Mutations in an antibody Fv against RBM33

An aspartate sits in a loop of our target, its charged side chain next door to a greasy leucine. What should an antibody place opposite such a pair? The target is a domain of the RNA-binding protein RBM33 (UniProt Q96EV2), and the binder is an antibody Fv.

Target sequence: CVVSVEGLSSSTTDAQLKSLLMSVGPIQSLQMLPQQRKAIAKFKEPAHALAFQQKFHRHMIDLSHINVALIVE

Starting design: VH: QVQLVQSGGGLVQPGGSLRLSCAASGFTFRSYNMHWVRQAPGKGLEWVSGISGQGRDTHYADSVKGRFTISRDNSKNTVNLQMNSLRAEDTAVYYCARGPYWSTGYFDYWGQGTLVTVSS VL: DVVMTQSPLSLPVTLGQPASISCRSSQSLEHSSGETYLDWYVQKPGQSPQLLIYLGSNRASGVPDRISGSGSGTDFTLRISRVEAEDVGVYYCMQALQTPYTFGQGTKLEIK

Structure prediction before any mutation:
Amino acid sequence: CVVSVEGLSSSTTDAQLKSLLMSVGPIQSLQMLPQQRKAIAKFKEPAHALAFQQKFHRHMIDLSHINVALIVE
Amino acid sequence: QVQLVQSGGGLVQPGGSLRLSCAASGFTFRSYNMHWVRQAPGKGLEWVSGISGQGRDTHYADSVKGRFTISRDNSKNTVNLQMNSLRAEDTAVYYCARGPYWSTGYFDYWGQGTLVTVSS
Amino acid sequence: DVVMTQSPLSLPVTLGQPASISCRSSQSLEHSSGETYLDWYVQKPGQSPQLLIYLGSNRASGVPDRISGSGSGTDFTLRISRVEAEDVGVYYCMQALQTPYTFGQGTKLEIK
């Protein structure tokens, strides 16, 4: 259920990233780690975490390519 | 209605400077990355520069890097291109264009273009 | 940088006939989801460029059904099924995979 998002532009806000996450499915939590250009999000359903990774891995958001990984809890 | 209205072009001598401006209205400006694309007379399109929605990430074509600076003011809904050390090969019509923060490319609205002429 | 190569560069077409424009990239524009990072633009005489096709095959708002995009990997095609007088202009492909974004050389479509 958990994804990490790395390579985030410092222009990307928590609200913008939350909007992208929720476009795939409901989330349980979002933690922004801006010093690392990173965020950690937990989806309510594992299938949504996979779908988000498939859609957004190596996609460009705010002129930055992001890397999306599934995290094993 | 989405509008991008450009200003600031003109004739300048080599080595001179110009500042182009693009005023946006009709959309949530901070949700769009902004771009400058130029077209030399009789030539094709060349992407010049881009800036992220909050202005923190900037990118430049190699041909202009170090000479041009893109900036934006989200309180005034403007994007600007400061052009220094201008050369004859910078002569072109300059367009501003928008792209949604969540997409790559997708330049769905363009300004009207501003002619910059660099000539002795 | 990703190099984009268009052919033909000049395309005279008889009204009502089909037209095809080819675009090739120096590296793959495919995303693992199956999406293609390629846009098509047209610049009609005296106008700013306007978006026709995004993500390889999706028509932008207001673009008629007779204009379509196809292709994958490194080879892409813009097709106009029946050329009309309003189609006159210069057509550009653009890779949207990475900055610097790069355009093809342009294809000038004319009525002969």

All structures and binding changes here are computed predictions, not laboratory measurements. Residues are numbered sequentially along each chain, not by an antibody scheme. Each trial is compared with the parent sequence, the best design so far.

At the start, the heavy chain meets target Asp62, Leu63 and a run of serines, Ser9 to Ser11, while the light chain lies around target His59.

We begin in CDR-H3, where heavy Tyr101 rests against target Gln16 and Leu20 and pairs backbone to backbone with Asp62, and heavy Thr104 lies on target Met60. How does heavy Y101S+T104N change affinity? It probably lowers it. No reliable bound arrangement emerges. Losing the aromatic ring is a plausible cause, but the two mutations cannot be separated.

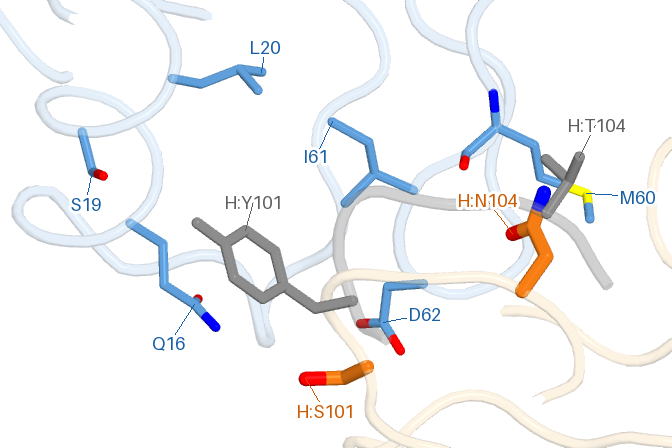
Heavy Y101S+T104N near target Gln16, Leu20, Met60 and Asp62, with old side chains gray, new ones orange and target residues blue. These views use one predicted model apiece and draw its polar contacts as dashes; some don't hold up in repeat predictions, and the text doesn't count them.

Heavy Gly53, in CDR-H2, hydrogen-bonds through its backbone to target Asp62, and light Tyr101 grazes target Met60 and Leu63. With heavy G53N + light Y101V, would the complex be more or less stable? Far less stable, by prediction. The binder finds no convincing placement. Asparagine may crowd the loop, or valine may leave a hollow, and either could be responsible.

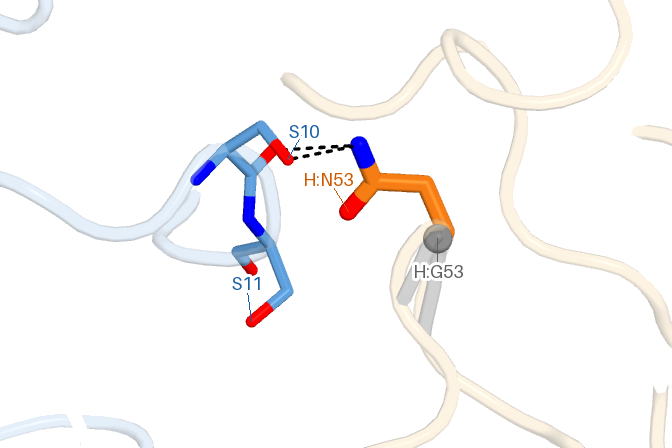
Heavy G53N near target Ser10 and Ser11, with the old binder laid onto the new pose.

Heavy Gln54, in CDR-H2, leans on target Ser11 and makes a backbone hydrogen bond to it, while heavy Thr104 touches target Met60. Would heavy Q54S+T104S tighten or loosen the grip? It is predicted to tighten it, and both mutations are carried forward. Heavy Ser54 keeps the old contacts and adds a side-chain hydrogen bond to target Ser11, and heavy Ser104 stays on target Met60. The added bond may explain the gain, though neither mutation is tested alone.

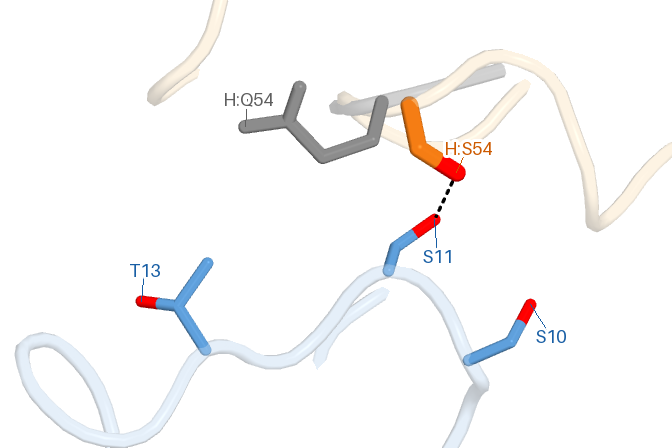
Heavy Q54S beside target Ser10, Ser11 and Thr13.

Light Tyr37 lies against target His59 and hydrogen-bonds to it. How would you characterise the effect of light Y37Q? Unfavourable: predicted binding suffers, and the tyrosine stays. Glutamine only brushes that histidine, even as light His31 picks up contacts with it and heavy Arg30 reaches target Ser11. A flexible amide probably cannot replace a broad ring that holds its hydroxyl in position.

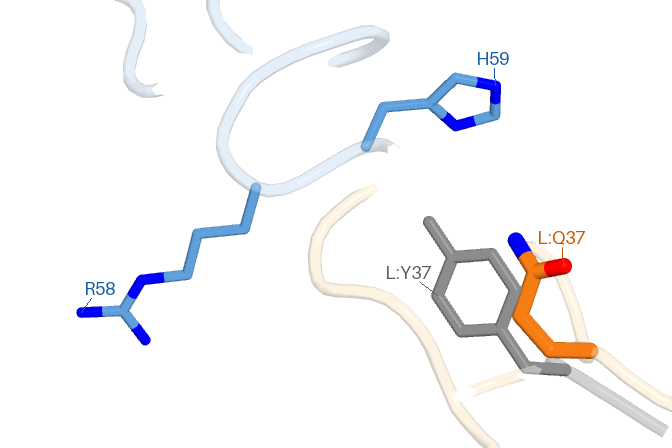
Light Y37Q beside target Arg58 and His59.

In the current parent sequence, heavy Arg56 of CDR-H2 only skims target Ser10 and Ser11. Should the heavy R56N variant bind worse? Yes, it is expected to, so it is dropped. Asparagine skims the same serines. Light His31 gains contacts with target His57 and Arg58, but heavy Ser54 loses its backbone bond to target Ser11 and heavy Tyr101 its packing against target Asp62. The neutral amide seems to add nothing locally while unsettling other contacts.

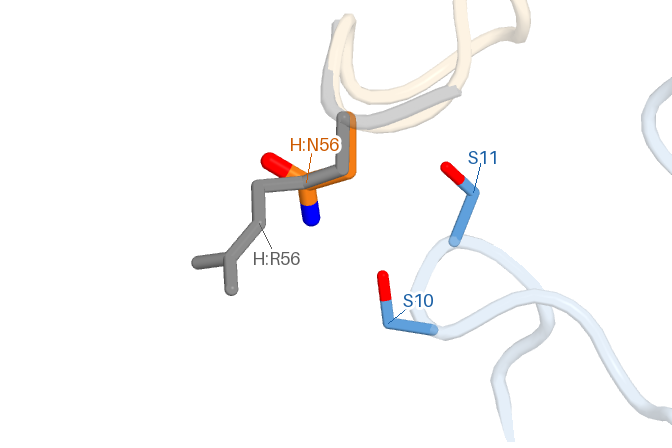
Heavy R56N beside target Ser10 and Ser11.

Take the same arginine, with its faint touch on the two serines. How would heavy R56D change engagement with the target? It strengthens the modelled engagement and joins the parent sequence. Heavy Asp56 hydrogen-bonds to target Ser10, although heavy Tyr101 again loses its packing against target Asp62. Since the similarly sized asparagine does not help, the likely advantage is the carboxylate, a strong acceptor for a serine hydroxyl.

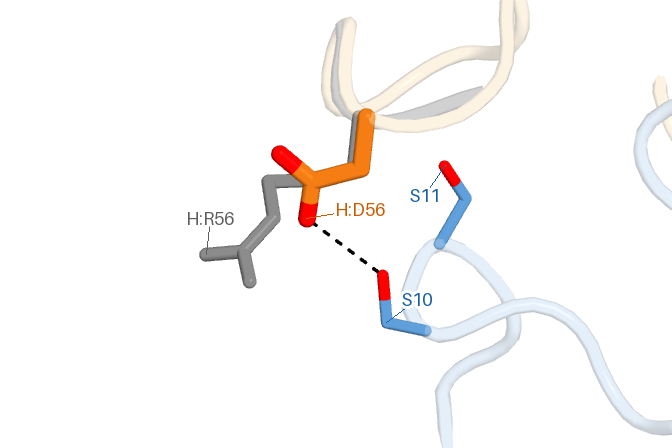
Heavy R56D beside target Ser10 and Ser11.

Light His31 sits against target Lys55 and hydrogen-bonds to the backbone of target His57. What does light H31S do to affinity? It probably lowers it, so histidine is retained. Serine makes no lasting contact with the target. Light Ser33 now engages target Gln54 and heavy Asn33 touches target Asp62, but these apparently cannot make up for the histidine's reach.

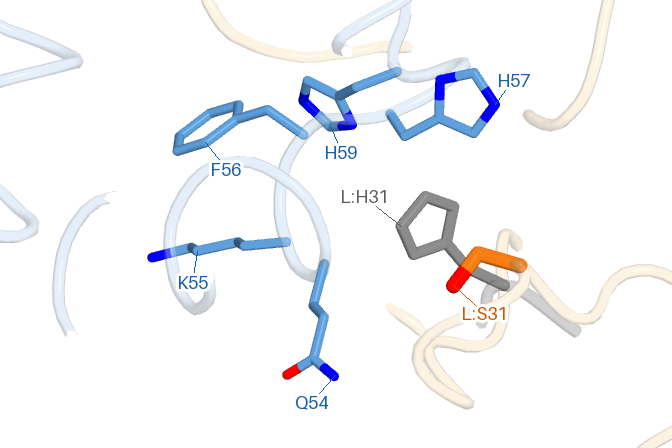
Light H31S near target Gln54, Lys55, His57 and His59.

Heavy Asn33, in CDR-H1, nestles against target Leu63. If heavy N33Y went in, would the complex be more or less stable? Much less stable, the prediction says, and the parent sequence stands. There is no trustworthy bound structure to inspect, but a tyrosine ring may simply be too large for the space.

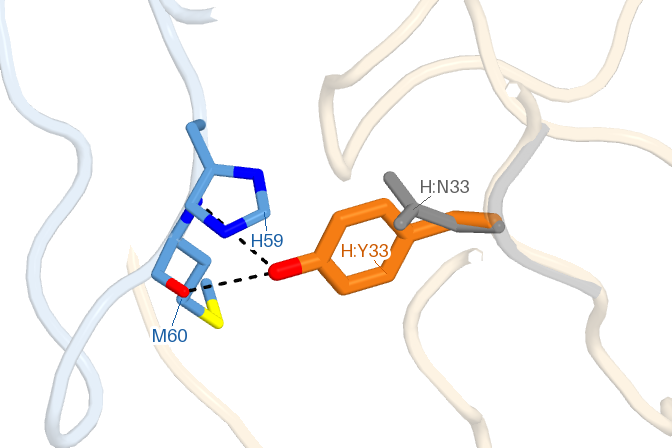
Heavy N33Y with target His59 and Met60, the old binder laid onto the new pose.

Stay with that asparagine and its contact with target Leu63. Would heavy N33T tighten or loosen the grip? It should tighten it, by computation, and the mutation is kept. Threonine touches both target Asp62 and Leu63. CDR-H2 also changes partners: heavy Gly53 and Ser54 gain backbone bonds to target Asp62, and heavy Ser54 bonds to target Ser9, while heavy Arg30, Ser52 and Ser54 give up bonds to target Ser11. A compact side chain with a methyl group probably suits the leucine and lets the adjacent loop settle around the aspartate.

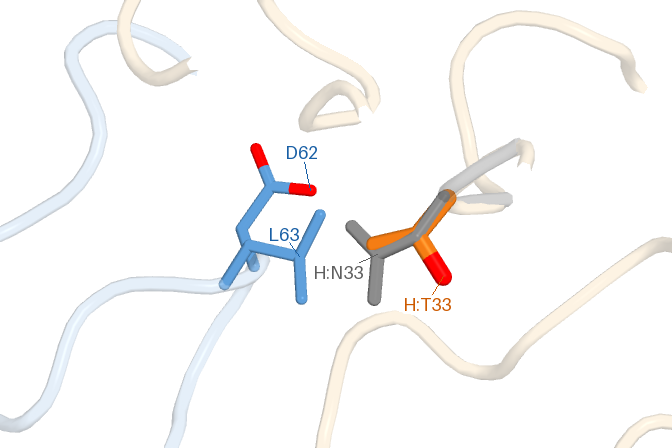
Heavy N33T beside target Asp62 and Leu63, with the old binder laid onto the new pose.

Heavy Asp56 now rests on target Ser10, bonding to both its side chain and its backbone. What effect has heavy D56L on binding? A strongly unfavourable one is predicted, so aspartate remains. Leucine hardly reaches that serine, and heavy Ser54 loses its bonds to target Ser9 and Asp62, though heavy Trp102 gains contact with target Leu20. A hydrocarbon side chain cannot accept hydrogen bonds, and without them the loop presumably loses an anchor.

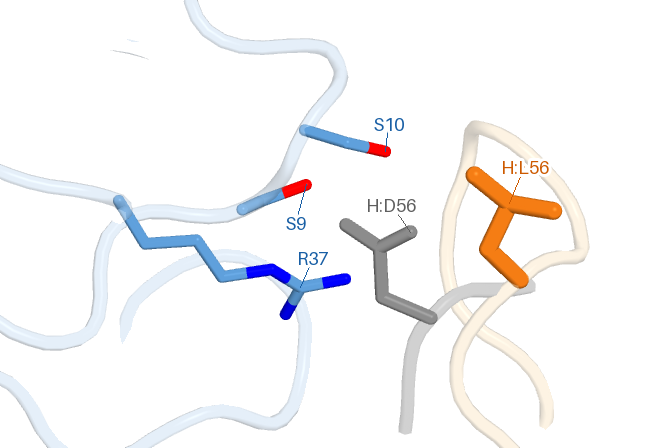
Heavy D56L near target Ser9, Ser10 and Arg37.

Heavy Ser52, in CDR-H2, is tucked against target Asp62. Should heavy S52T bind worse than the parent sequence? Yes, far worse by prediction, and it is set aside. Threonine touches both target Asp62 and Leu63, and new packing appears elsewhere, yet heavy Ser54 loses its bonds to target Ser9 and Asp62. The extra methyl group may wedge the loop out of its hydrogen-bonding position.

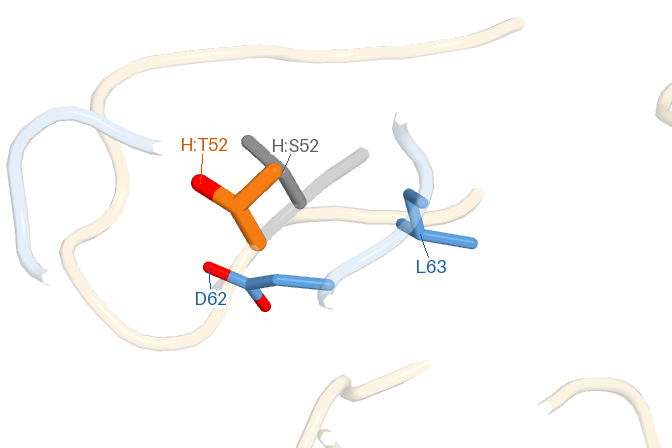
Heavy S52T beside target Asp62 and Leu63.

Return to heavy Thr33, which lies across target Asp62 and Leu63. How would heavy T33D change engagement? It greatly weakens the modelled engagement, so threonine stays. No dependable complex is predicted. The likely trouble is a negative charge placed beside another carboxylate and against a nonpolar leucine.

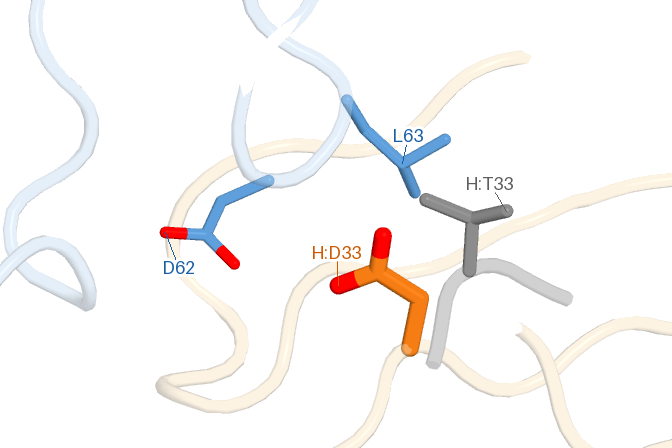
Heavy T33D with target Asp62 and Leu63.

Heavy Ser104, in CDR-H3, presses on target Met60. How does heavy S104G change affinity? It probably lowers it sharply, and serine is kept. Glycine scarcely meets the methionine. Heavy Gly53 and Ser54 lose their backbone bonds to target Asp62, while heavy Arg30, Ser52 and Gly53 form bonds to target Ser11. Removing the side chain may both cost packing and loosen CDR-H3, shifting how the binder sits.

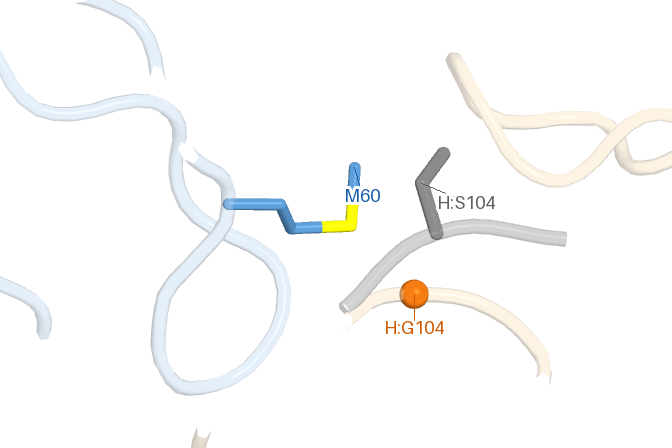
Heavy S104G beside target Met60.

Consider heavy Ser52 again, close against target Asp62. With heavy S52E, would the complex be more or less stable? It is computed to be far less stable, and the parent sequence is unchanged. The binder cannot be placed with confidence. As with threonine, added bulk is a likely problem, and here charge repulsion may compound it.

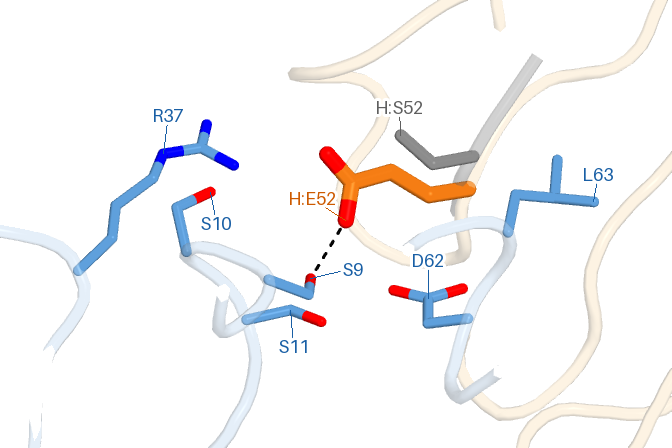
Heavy S52E with target Ser9, Ser10, Ser11, Arg37, Asp62 and Leu63.

The best design overall carries heavy N33T+Q54S+R56D+T104S, with the light chain unchanged. It is predicted to bind far better than the start, and its modelled interface is moderately confident.

Final design: VH: QVQLVQSGGGLVQPGGSLRLSCAASGFTFRSYTMHWVRQAPGKGLEWVSGISGSGDDTHYADSVKGRFTISRDNSKNTVNLQMNSLRAEDTAVYYCARGPYWSSGYFDYWGQGTLVTVSS VL: DVVMTQSPLSLPVTLGQPASISCRSSQSLEHSSGETYLDWYVQKPGQSPQLLIYLGSNRASGVPDRISGSGSGTDFTLRISRVEAEDVGVYYCMQALQTPYTFGQGTKLEIK

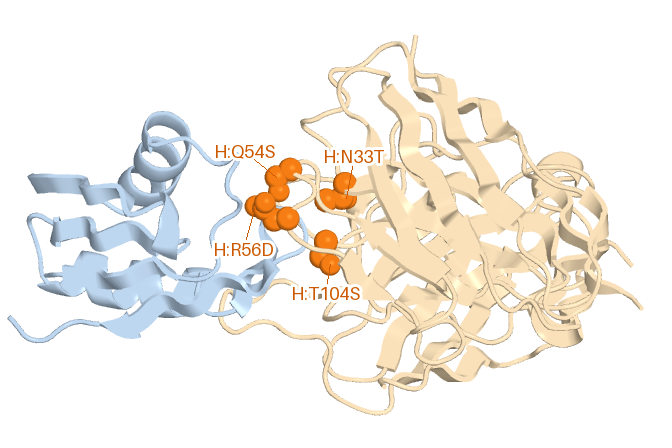
The whole final complex, target pale blue and binder pale orange, with side chains that differ from the start as orange spheres.

So what does this target want? Around target Asp62 and Leu63, the predictions favour small, uncharged side chains: threonine at heavy 33 and serine at heavy 52, with heavy Gly53 and Ser54 supplying hydrogen bonds to the aspartate. Opposite target Ser10, they favour aspartate at heavy 56 over arginine, asparagine or leucine. On target Met60, they prefer serine to glycine at heavy 104. Near target His57 and His59, they favour keeping the rings of light His31 and Tyr37.

The final model also has heavy Tyr101 spanning the target's serine loop and Asp62, heavy Trp102 against target Gln16 and Ile61, and a salt bridge from heavy Asp57 to target Arg37, though no trial isolates these. The predictions argue against a large ring at heavy 33, even modest extra bulk at heavy 52, negative charge at either, and a greasy side chain at heavy 56.